The target is a glycosyltransferase family 32 protein from Vibrio metschnikovii.

Target sequence: MNKTIHAIWLGKKMTPLSFACVDDWHKQGYTVRVWTEQDEQIIHWIECCEFAQACFRRGLYAFVTDYLRLKVLQAYGGLYLDTDVTIQKDPFYLFNNCKFSVGYEDNNHLGTAIIYSDSNSIILQALIDFYEIEILSSSLYMGPGIMTEIVINRHWQEKEKVCLYSPDYFYAYQGEALSFHKPENSHLIHWFQHSWKNPRKEVYLKSKHLSLMGRFYVWQKSLFRFKRNK

Starting nanobody, numbered sequentially along the chain: EVQLVESGGGLVQPGGSLRLSCTTSTSIFRILAMGWYRQAPGKQRELVASINSGGSPNYADSMKGRFTISRDNARNTVFLEMNNLTTEDTAVYYCNAQIVGRNGLISIYWGQGTQVTVSS

Folding the sequences together gives this model.
């Protein structure tokens, strides 16, 4: 089992909170690699995926990293964490008997902030294929939606040893302001789930799969919404 | 160990309606979600609708407005109400359940399927 923790940070300098989370992983004794656009391999992988390139040009870094985390895990194996995840208990024994593992972020969707994988997982390859081949003709663009589509809706969880964990293991925090009581089973906590939303940048994500007329319609609606919200 | 019992399929004319039901043998406290998938001849199985333990539904985009999923917690039963059916809705419909095990791992169980045929 590879016990390396991988994180990806693109764009500006790492925020103090993200730096503190990653530093805490180091202080707990984990082997940590943080990937950035200074790594030639990262740039190469972005260039190999049209969706990732388009998102990178637009500053949609969360969506670029949704793809890149899969490539990193295919190359090296181990555990991918978003930089707003804290480690409450050592999670690695949870992955002993599976090639691929994620948890439910709610009762409907698998999360992508926390992914364990062997480098040879066939689910990992199916996810990469979705980003490289299908995504530009699909209405899906959110990482959890894509993960759920491949693993659950297309039955890929039946094709190799997969561990799917209930929300209390990885995703117990749901935005509570004052009274969050961490469940005993929480090994990881993901603290920030929807920080990417920017109406101006949503046009590409919502229209990439449409005809020219559909793209114009989405563009026109976003321009009208933007004027009304100011 | 978990059993899913489906009923309500059959033959219906275009524009007609059907109500599918699926009952599970397990405790409601172990059920994360239940749902309906369908498989037409020569096609992959696709999500139709799911409903979580709190009663929140999720629909595939193509099913919105015609199909309604609901849940009776007292009977551990999930219903799919299908309206304005067309021949393209002809498929085997499968119930599934996502069940939380003792070690926190999710297991996914499937029913045997019920045939829905839309034909004039």
């Amino acid at each position: 089992m590879n016990k390396t923790i991988h994180a990806i940070w693109l764009g500006k300098k790492m925020t103090p909170l993200s730096f503190a989370c990653v530093d805490d992983w180091h202080k707990q004794g984990y082997t940590v690699r943080v990937w950035t656009e200074q790594d030639e391999q990262i740039i190469h992988w972005i260039e190999c995926c049209e969706f990732a390139q388009a998102c990178f040009r637009r500053g949609l870094y969360a969506f670029v990293t949704d793809y890149l985390r899969l490539k990193v895990l295919q190359a090296y194996g181990g555990l991918y964490l978003d930089t707003d995840v804290t480690i409450q208990k050592d999670p690695f024994y949870l992955f002993n008997n599976c090639k691929f593992s994620v948890g439910y972020e709610d009762n409907n969707h698998l999360g992508t902030a926390i992914i364990y994988s062997d480098s040879n997982s066939i689910i990992l390859q199916a996810l990469i294929d979705f980003y490289e081949i299908e995504i530009l003709s699909s209405s899906l663009y959110m990482g959890p939606g894509i993960m759920t589509e491949i693993v659950i809706n297309r039955h890929w969880q039946e094709k190799e040893k997969v561990c799917l964990y209930s929300p209390d293991y990885f995703y117990a925090y749901q935005g509570e302001a004052l009274s969050f009581h961490k469940p005993e089973n929480s090994h990881l906590i993901h603290w920030f789930q929807h920080s990417w939303k920017n109406p101006r940048k949503e046009v590409y994500l919502k229209s990439k799969h449409l005809s020219l007329m559909g793209r114009f319609y989405v563009w026109q609606k976003s321009l009208f919404r933007f004027k009304r919200n100011k | 160990e978990v059993q899913l019992v489906e009923s309500g399929g059959g033959l219906v004319q275009p524009g007609g309606s059907l109500r599918l039901s699926c009952t599970t043998s397990t405790s409601i406290f172990r059920i994360l979600a239940m749902g309906w998938y369908r498989q037409a001849p020569g096609k992959q199985r696709e999500l139709v609708a799911s409903i979580n333990s709190g009663g929140s539904p999720n629909y595939a985009d193509s099913m919105k407005g015609r199909f309604t999923i609901s849940r009776d917690n007292a009977r551990n039963t999930v219903f799919l109400e299908m309206n304005n059916l067309t021949t393209e809705d002809t498929a085997v419909y499968y119930c599934n359940a996502q069940i939380v095990g003792r070690n926190g791992l999710i297991s996914i169980y499937w029913g045997q399927g019920t045939q829905v045929t839309v034909s004039s």

Every structure and binding outcome here is a computed prediction, and none comes from an experiment.

## Mutant 1: Q98Y and I106V

Predicted binding after Q98Y and I106V, both in the binder's CDR3, is about the same. Y98 still rests against target Y104 but loses the hydrogen bond that glutamine makes to it, while V106 keeps the contacts of isoleucine. Elsewhere, binder S50 gains a hydrogen bond to target N108, and binder W110 loses its bond to target E158. The replacements could each be neutral or could cancel out, and we keep the starting design.

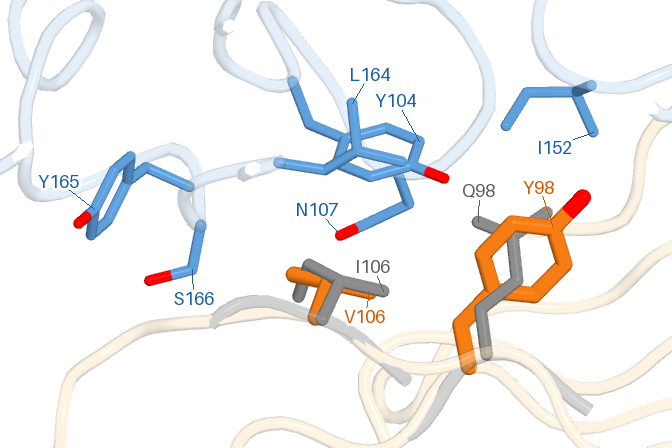
Q98Y and I106V near target Y104, L164 and S166, with old side chains in gray, new ones in orange and target residues in blue. The close-ups each come from a single predicted structure, whose polar contacts are dashed; the discussion ignores those that don't recur across predictions.

## Mutant 2: G104R

Applied to the starting design, G104R strongly disfavors predicted binding. The binder's G104, in CDR3, forms a backbone-to-backbone hydrogen bond with target S166, and with arginine there the complex cannot be modelled reliably. This close approach may need glycine's small size or its unusual backbone freedom.

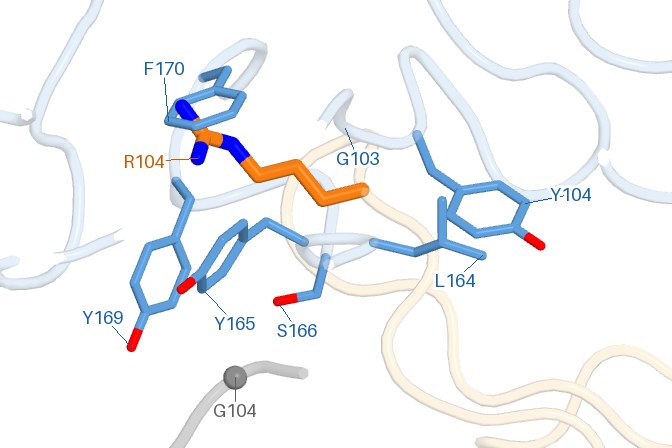
G104R laid onto the earlier design's pose, near target Y165, S166 and Y169.

## Mutant 3: S56Y and L105V

The prediction for S56Y with L105V is severely impaired binding. Binder S56, in CDR2, has no consistent contact with the target, while L105, in CDR3, lies against target C163 and Y165. The mutant finds no convincing placement. Valine may be too short to cover that strand, or tyrosine may disturb CDR2, and we cannot separate the two.

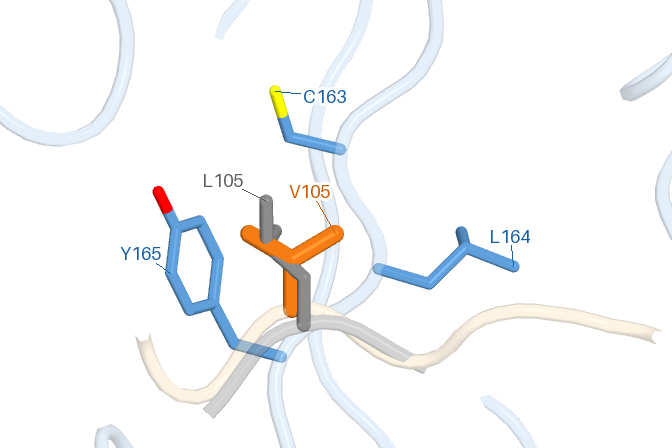
L105V beside target C163, L164 and Y165.

## Mutant 4: N52L

The N52L mutant is predicted to be a far weaker binder than the starting design. Binder N52, in CDR2, sits against target N107, and with leucine the binding arrangement becomes uncertain. Leucine is similar in size but cannot hydrogen-bond through its side chain, which probably suits this polar target loop poorly.

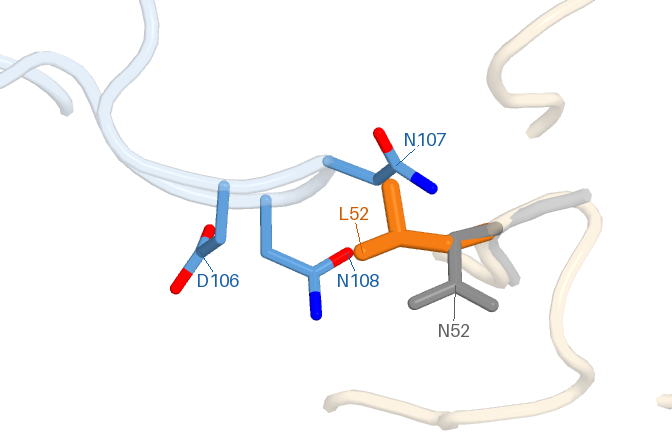
N52L laid onto the earlier design's pose, beside target D106, N107 and N108.

## Mutant 5: I106V

Predicted binding after I106V alone is much stronger. Like isoleucine, valine nestles against target Y104, L164 and S166 and pairs its backbone with L164. What is new is that binder I108 reaches target I152. Removing a methyl group may let CDR3 settle closer while keeping a branched side chain suited to strand pairing.

This also suggests that Q98Y cancels the benefit in the first mutant. We carry I106V forward as the best design so far.

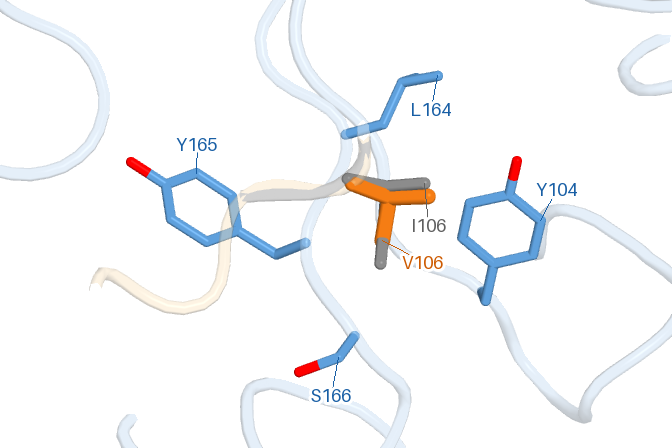
I106V among target Y104, L164, Y165 and S166.

## Mutant 6: L105Y and V106F

Applied to the best design so far, L105Y with V106F heavily disfavors modelled binding. The original residues lie along the target from C163 to S166, with binder V106 also touching target Y104. With both made aromatic, no dependable complex emerges. Crowding of the backbone pairing is plausible, though either ring could be responsible.

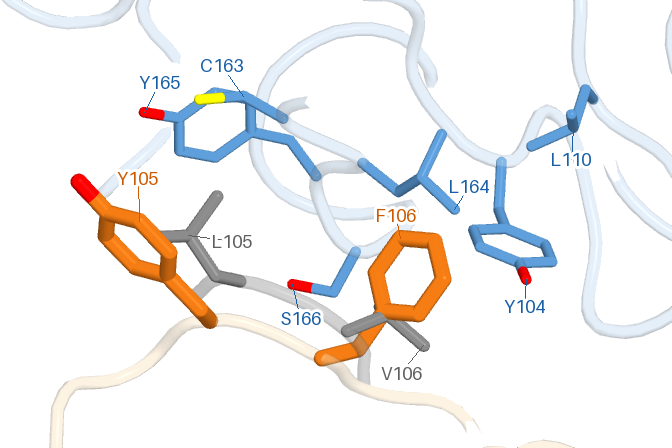
L105Y and V106F laid onto the earlier design's pose, near target Y104 and C163 through S166.

## Mutant 7: A33N and Q98H

For A33N with Q98H, the prediction is greatly improved binding. In the binder's CDR1, A33 only grazes target N107, whereas N33 hydrogen-bonds to its backbone. In CDR3, H98 preserves the hydrogen bond to target Y104 and shifts its packing from that residue to target I152. Binder N52 also gains a hydrogen bond to target N108.

Asparagine seems to satisfy the polar loop, while histidine offers both a hydrogen-bonding group and a flat packing surface. We cannot divide the credit, and both join the best design so far.

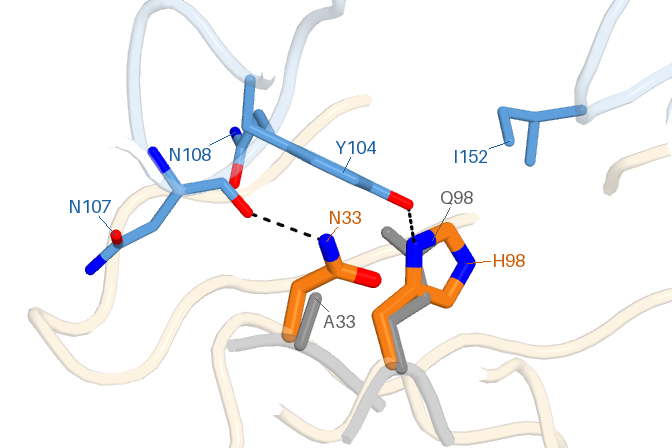
A33N and Q98H near target Y104, N107, N108 and I152.

## Mutant 8: L105K

The L105K mutant is expected to bind about as well as the best design so far. Lysine lies against target C163 and Y165 just as leucine does, and binder V106 now touches Y165 too. Lysine's hydrocarbon stem probably stands in for leucine, leaving its charge toward solvent. With no clear gain, L105 stays.

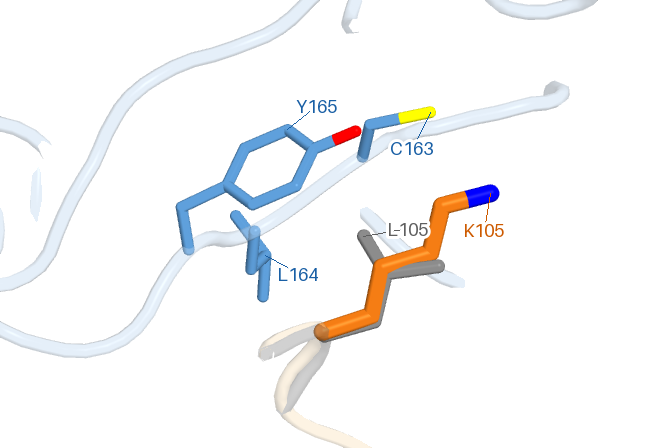
L105K beside target C163, L164 and Y165.

## Mutant 9: N33S

Computed binding after N33S in CDR1 is weaker. Serine still hydrogen-bonds to the backbone of target N107, but binder N52 loses both its bond and its packing with target N108. Binder Y37 also leaves target H155, although binder H98 gains packing against target Y104. The longer asparagine may hold the neighbouring loops in register, so the direct bond is apparently only part of its value. We keep N33.

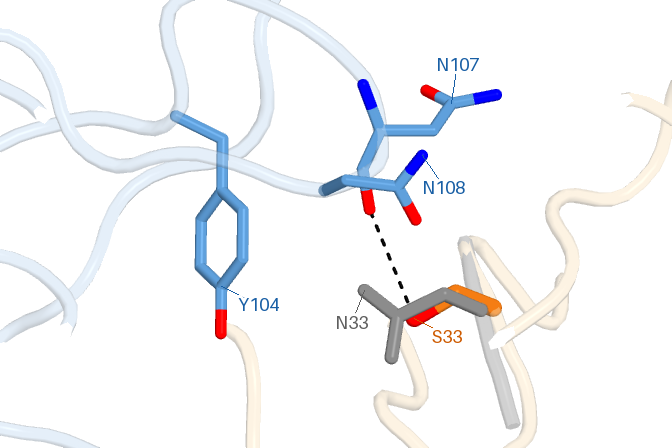
N33S near target Y104, N107 and N108.

## Mutant 10: L105W

Applied to the best design so far, L105W sharply disfavors predicted binding. Leucine's fit against target C163 and Y165 gives way to a complex that cannot be placed with any certainty. Since flexible lysine is tolerated here, the likely problem is tryptophan's broad, rigid ring.

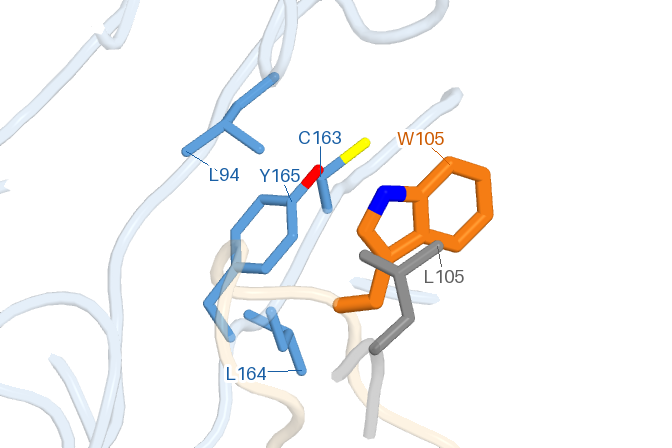
L105W laid onto the earlier design's pose, near target L94, C163 and Y165.

## Mutant 11: L32Y

The prediction for L32Y is greatly impaired binding. Binder L32, in CDR1, fits against target Y104, N107 and P167, but tyrosine retains only P167. The damage extends to the binder's CDR2, where N52 loses its hold on target N108 and S53 its hydrogen bond to target N107. The larger side chain seems to ease these loops away from the target.

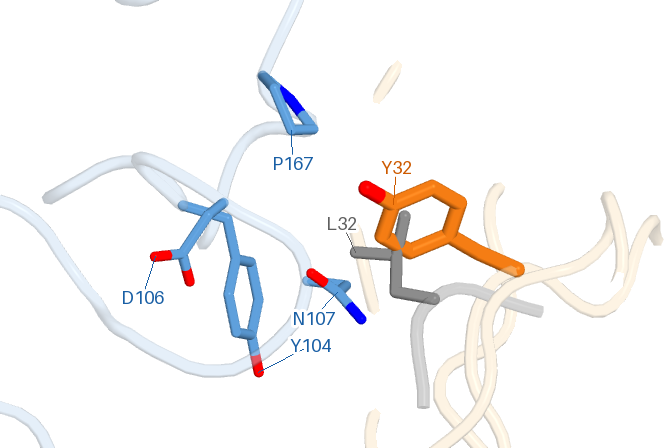
L32Y among target Y104, D106, N107 and P167.

## Mutant 12: L32F

The L32F mutant is modelled as a much weaker binder than the best design so far. Phenylalanine keeps target Y104 and N107 but gives up P167. Binder H98 gains packing against target Y104, yet binder N52 parts from target N108, and binder Y37 from target H155. Tyrosine's hydroxyl is therefore unlikely to be the whole problem, as neither ring reproduces the fit of leucine, which stays.

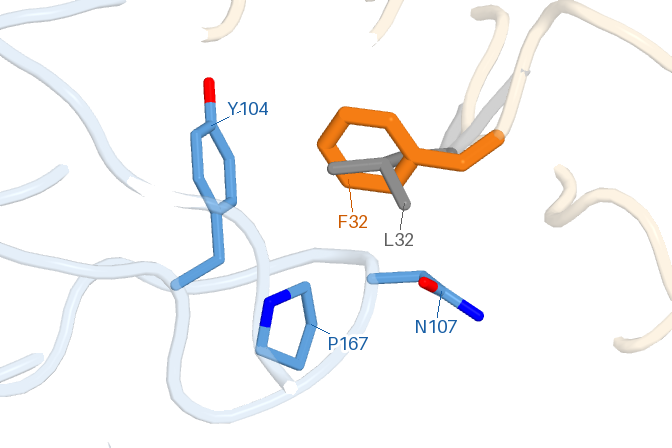
L32F among target Y104, N107 and P167.

## Mutant 13: V106Y

Predicted binding after V106Y is far weaker. Binder V106 sits among target Y104, L164 and S166, and tyrosine leaves no credible bound arrangement. Together with the preference for valine over isoleucine, this suggests a tight space where bulk obstructs the backbone pairing with L164.

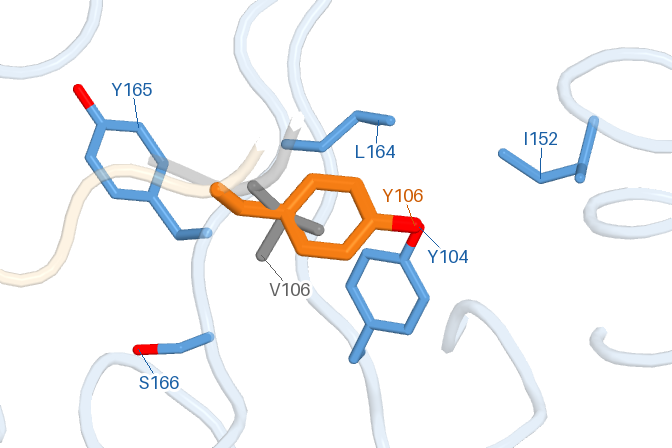
V106Y laid onto the earlier design's pose, near target Y104, I152, L164 and S166.

## Mutant 14: N58E

Applied to the best design so far, N58E favors predicted binding. Binder N58, in CDR2, has no lasting contact with the target, whereas glutamate rests against target H109 and hydrogen-bonds to it. The extra reach probably matters, and the negative charge could help if the histidine is protonated. We keep this replacement.

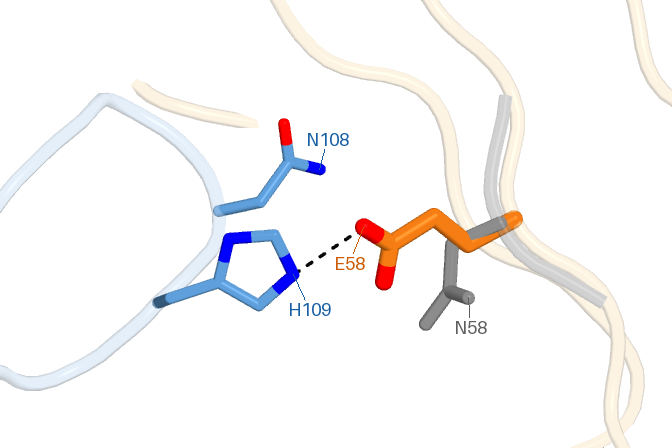
N58E beside target N108 and H109.

## What the predictions favor

The best design overall carries A33N, N58E, Q98H and I106V. It has a confidently modelled interface and is predicted to bind far better than the start.

Final sequence: EVQLVESGGGLVQPGGSLRLSCTTSTSIFRILNMGWYRQAPGKQRELVASINSGGSPEYADSMKGRFTISRDNARNTVFLEMNNLTTEDTAVYYCNAHIVGRNGLVSIYWGQGTQVTVSS

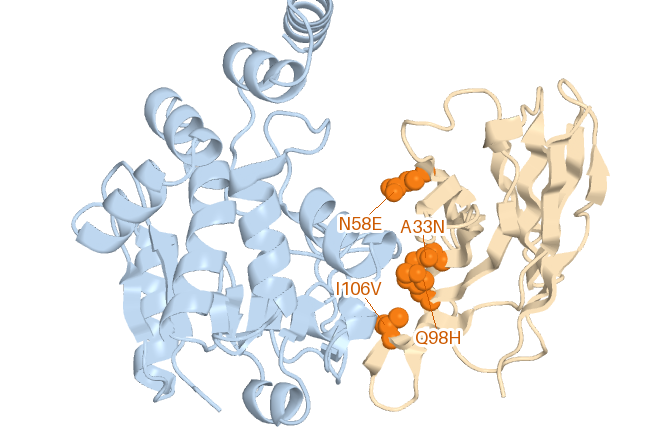
The whole final complex, with the target in pale blue, the binder in pale orange and the side chains that differ from the start as orange spheres.

Along the target from C163 to S166, the predictions favor close backbone pairing with CDR3. That means glycine at binder position 104, leucine or lysine at 105, and compact valine at 106. Against target Y104, binder position 32 does best with leucine. Histidine at binder position 98 hydrogen-bonds to that tyrosine and reaches target I152, although its benefit is seen only together with A33N.

The target loop from N107 to H109 favors polar partners of suitable length, namely the binder's N33, N52, S53 and E58. Framework residues Y37, R45, L47 and W110 cover the target around N153 and H155, and binder D61 bonds to target S139, but their side-chain preferences remain untested.

The predictions argue against aromatic rings at binder positions 32 and 106, tryptophan at 105, arginine at 104, leucine at 52 and shortening N33 to serine. Overall, they favor a snug fit along the target's strand and well-placed hydrogen bonds to its polar loop.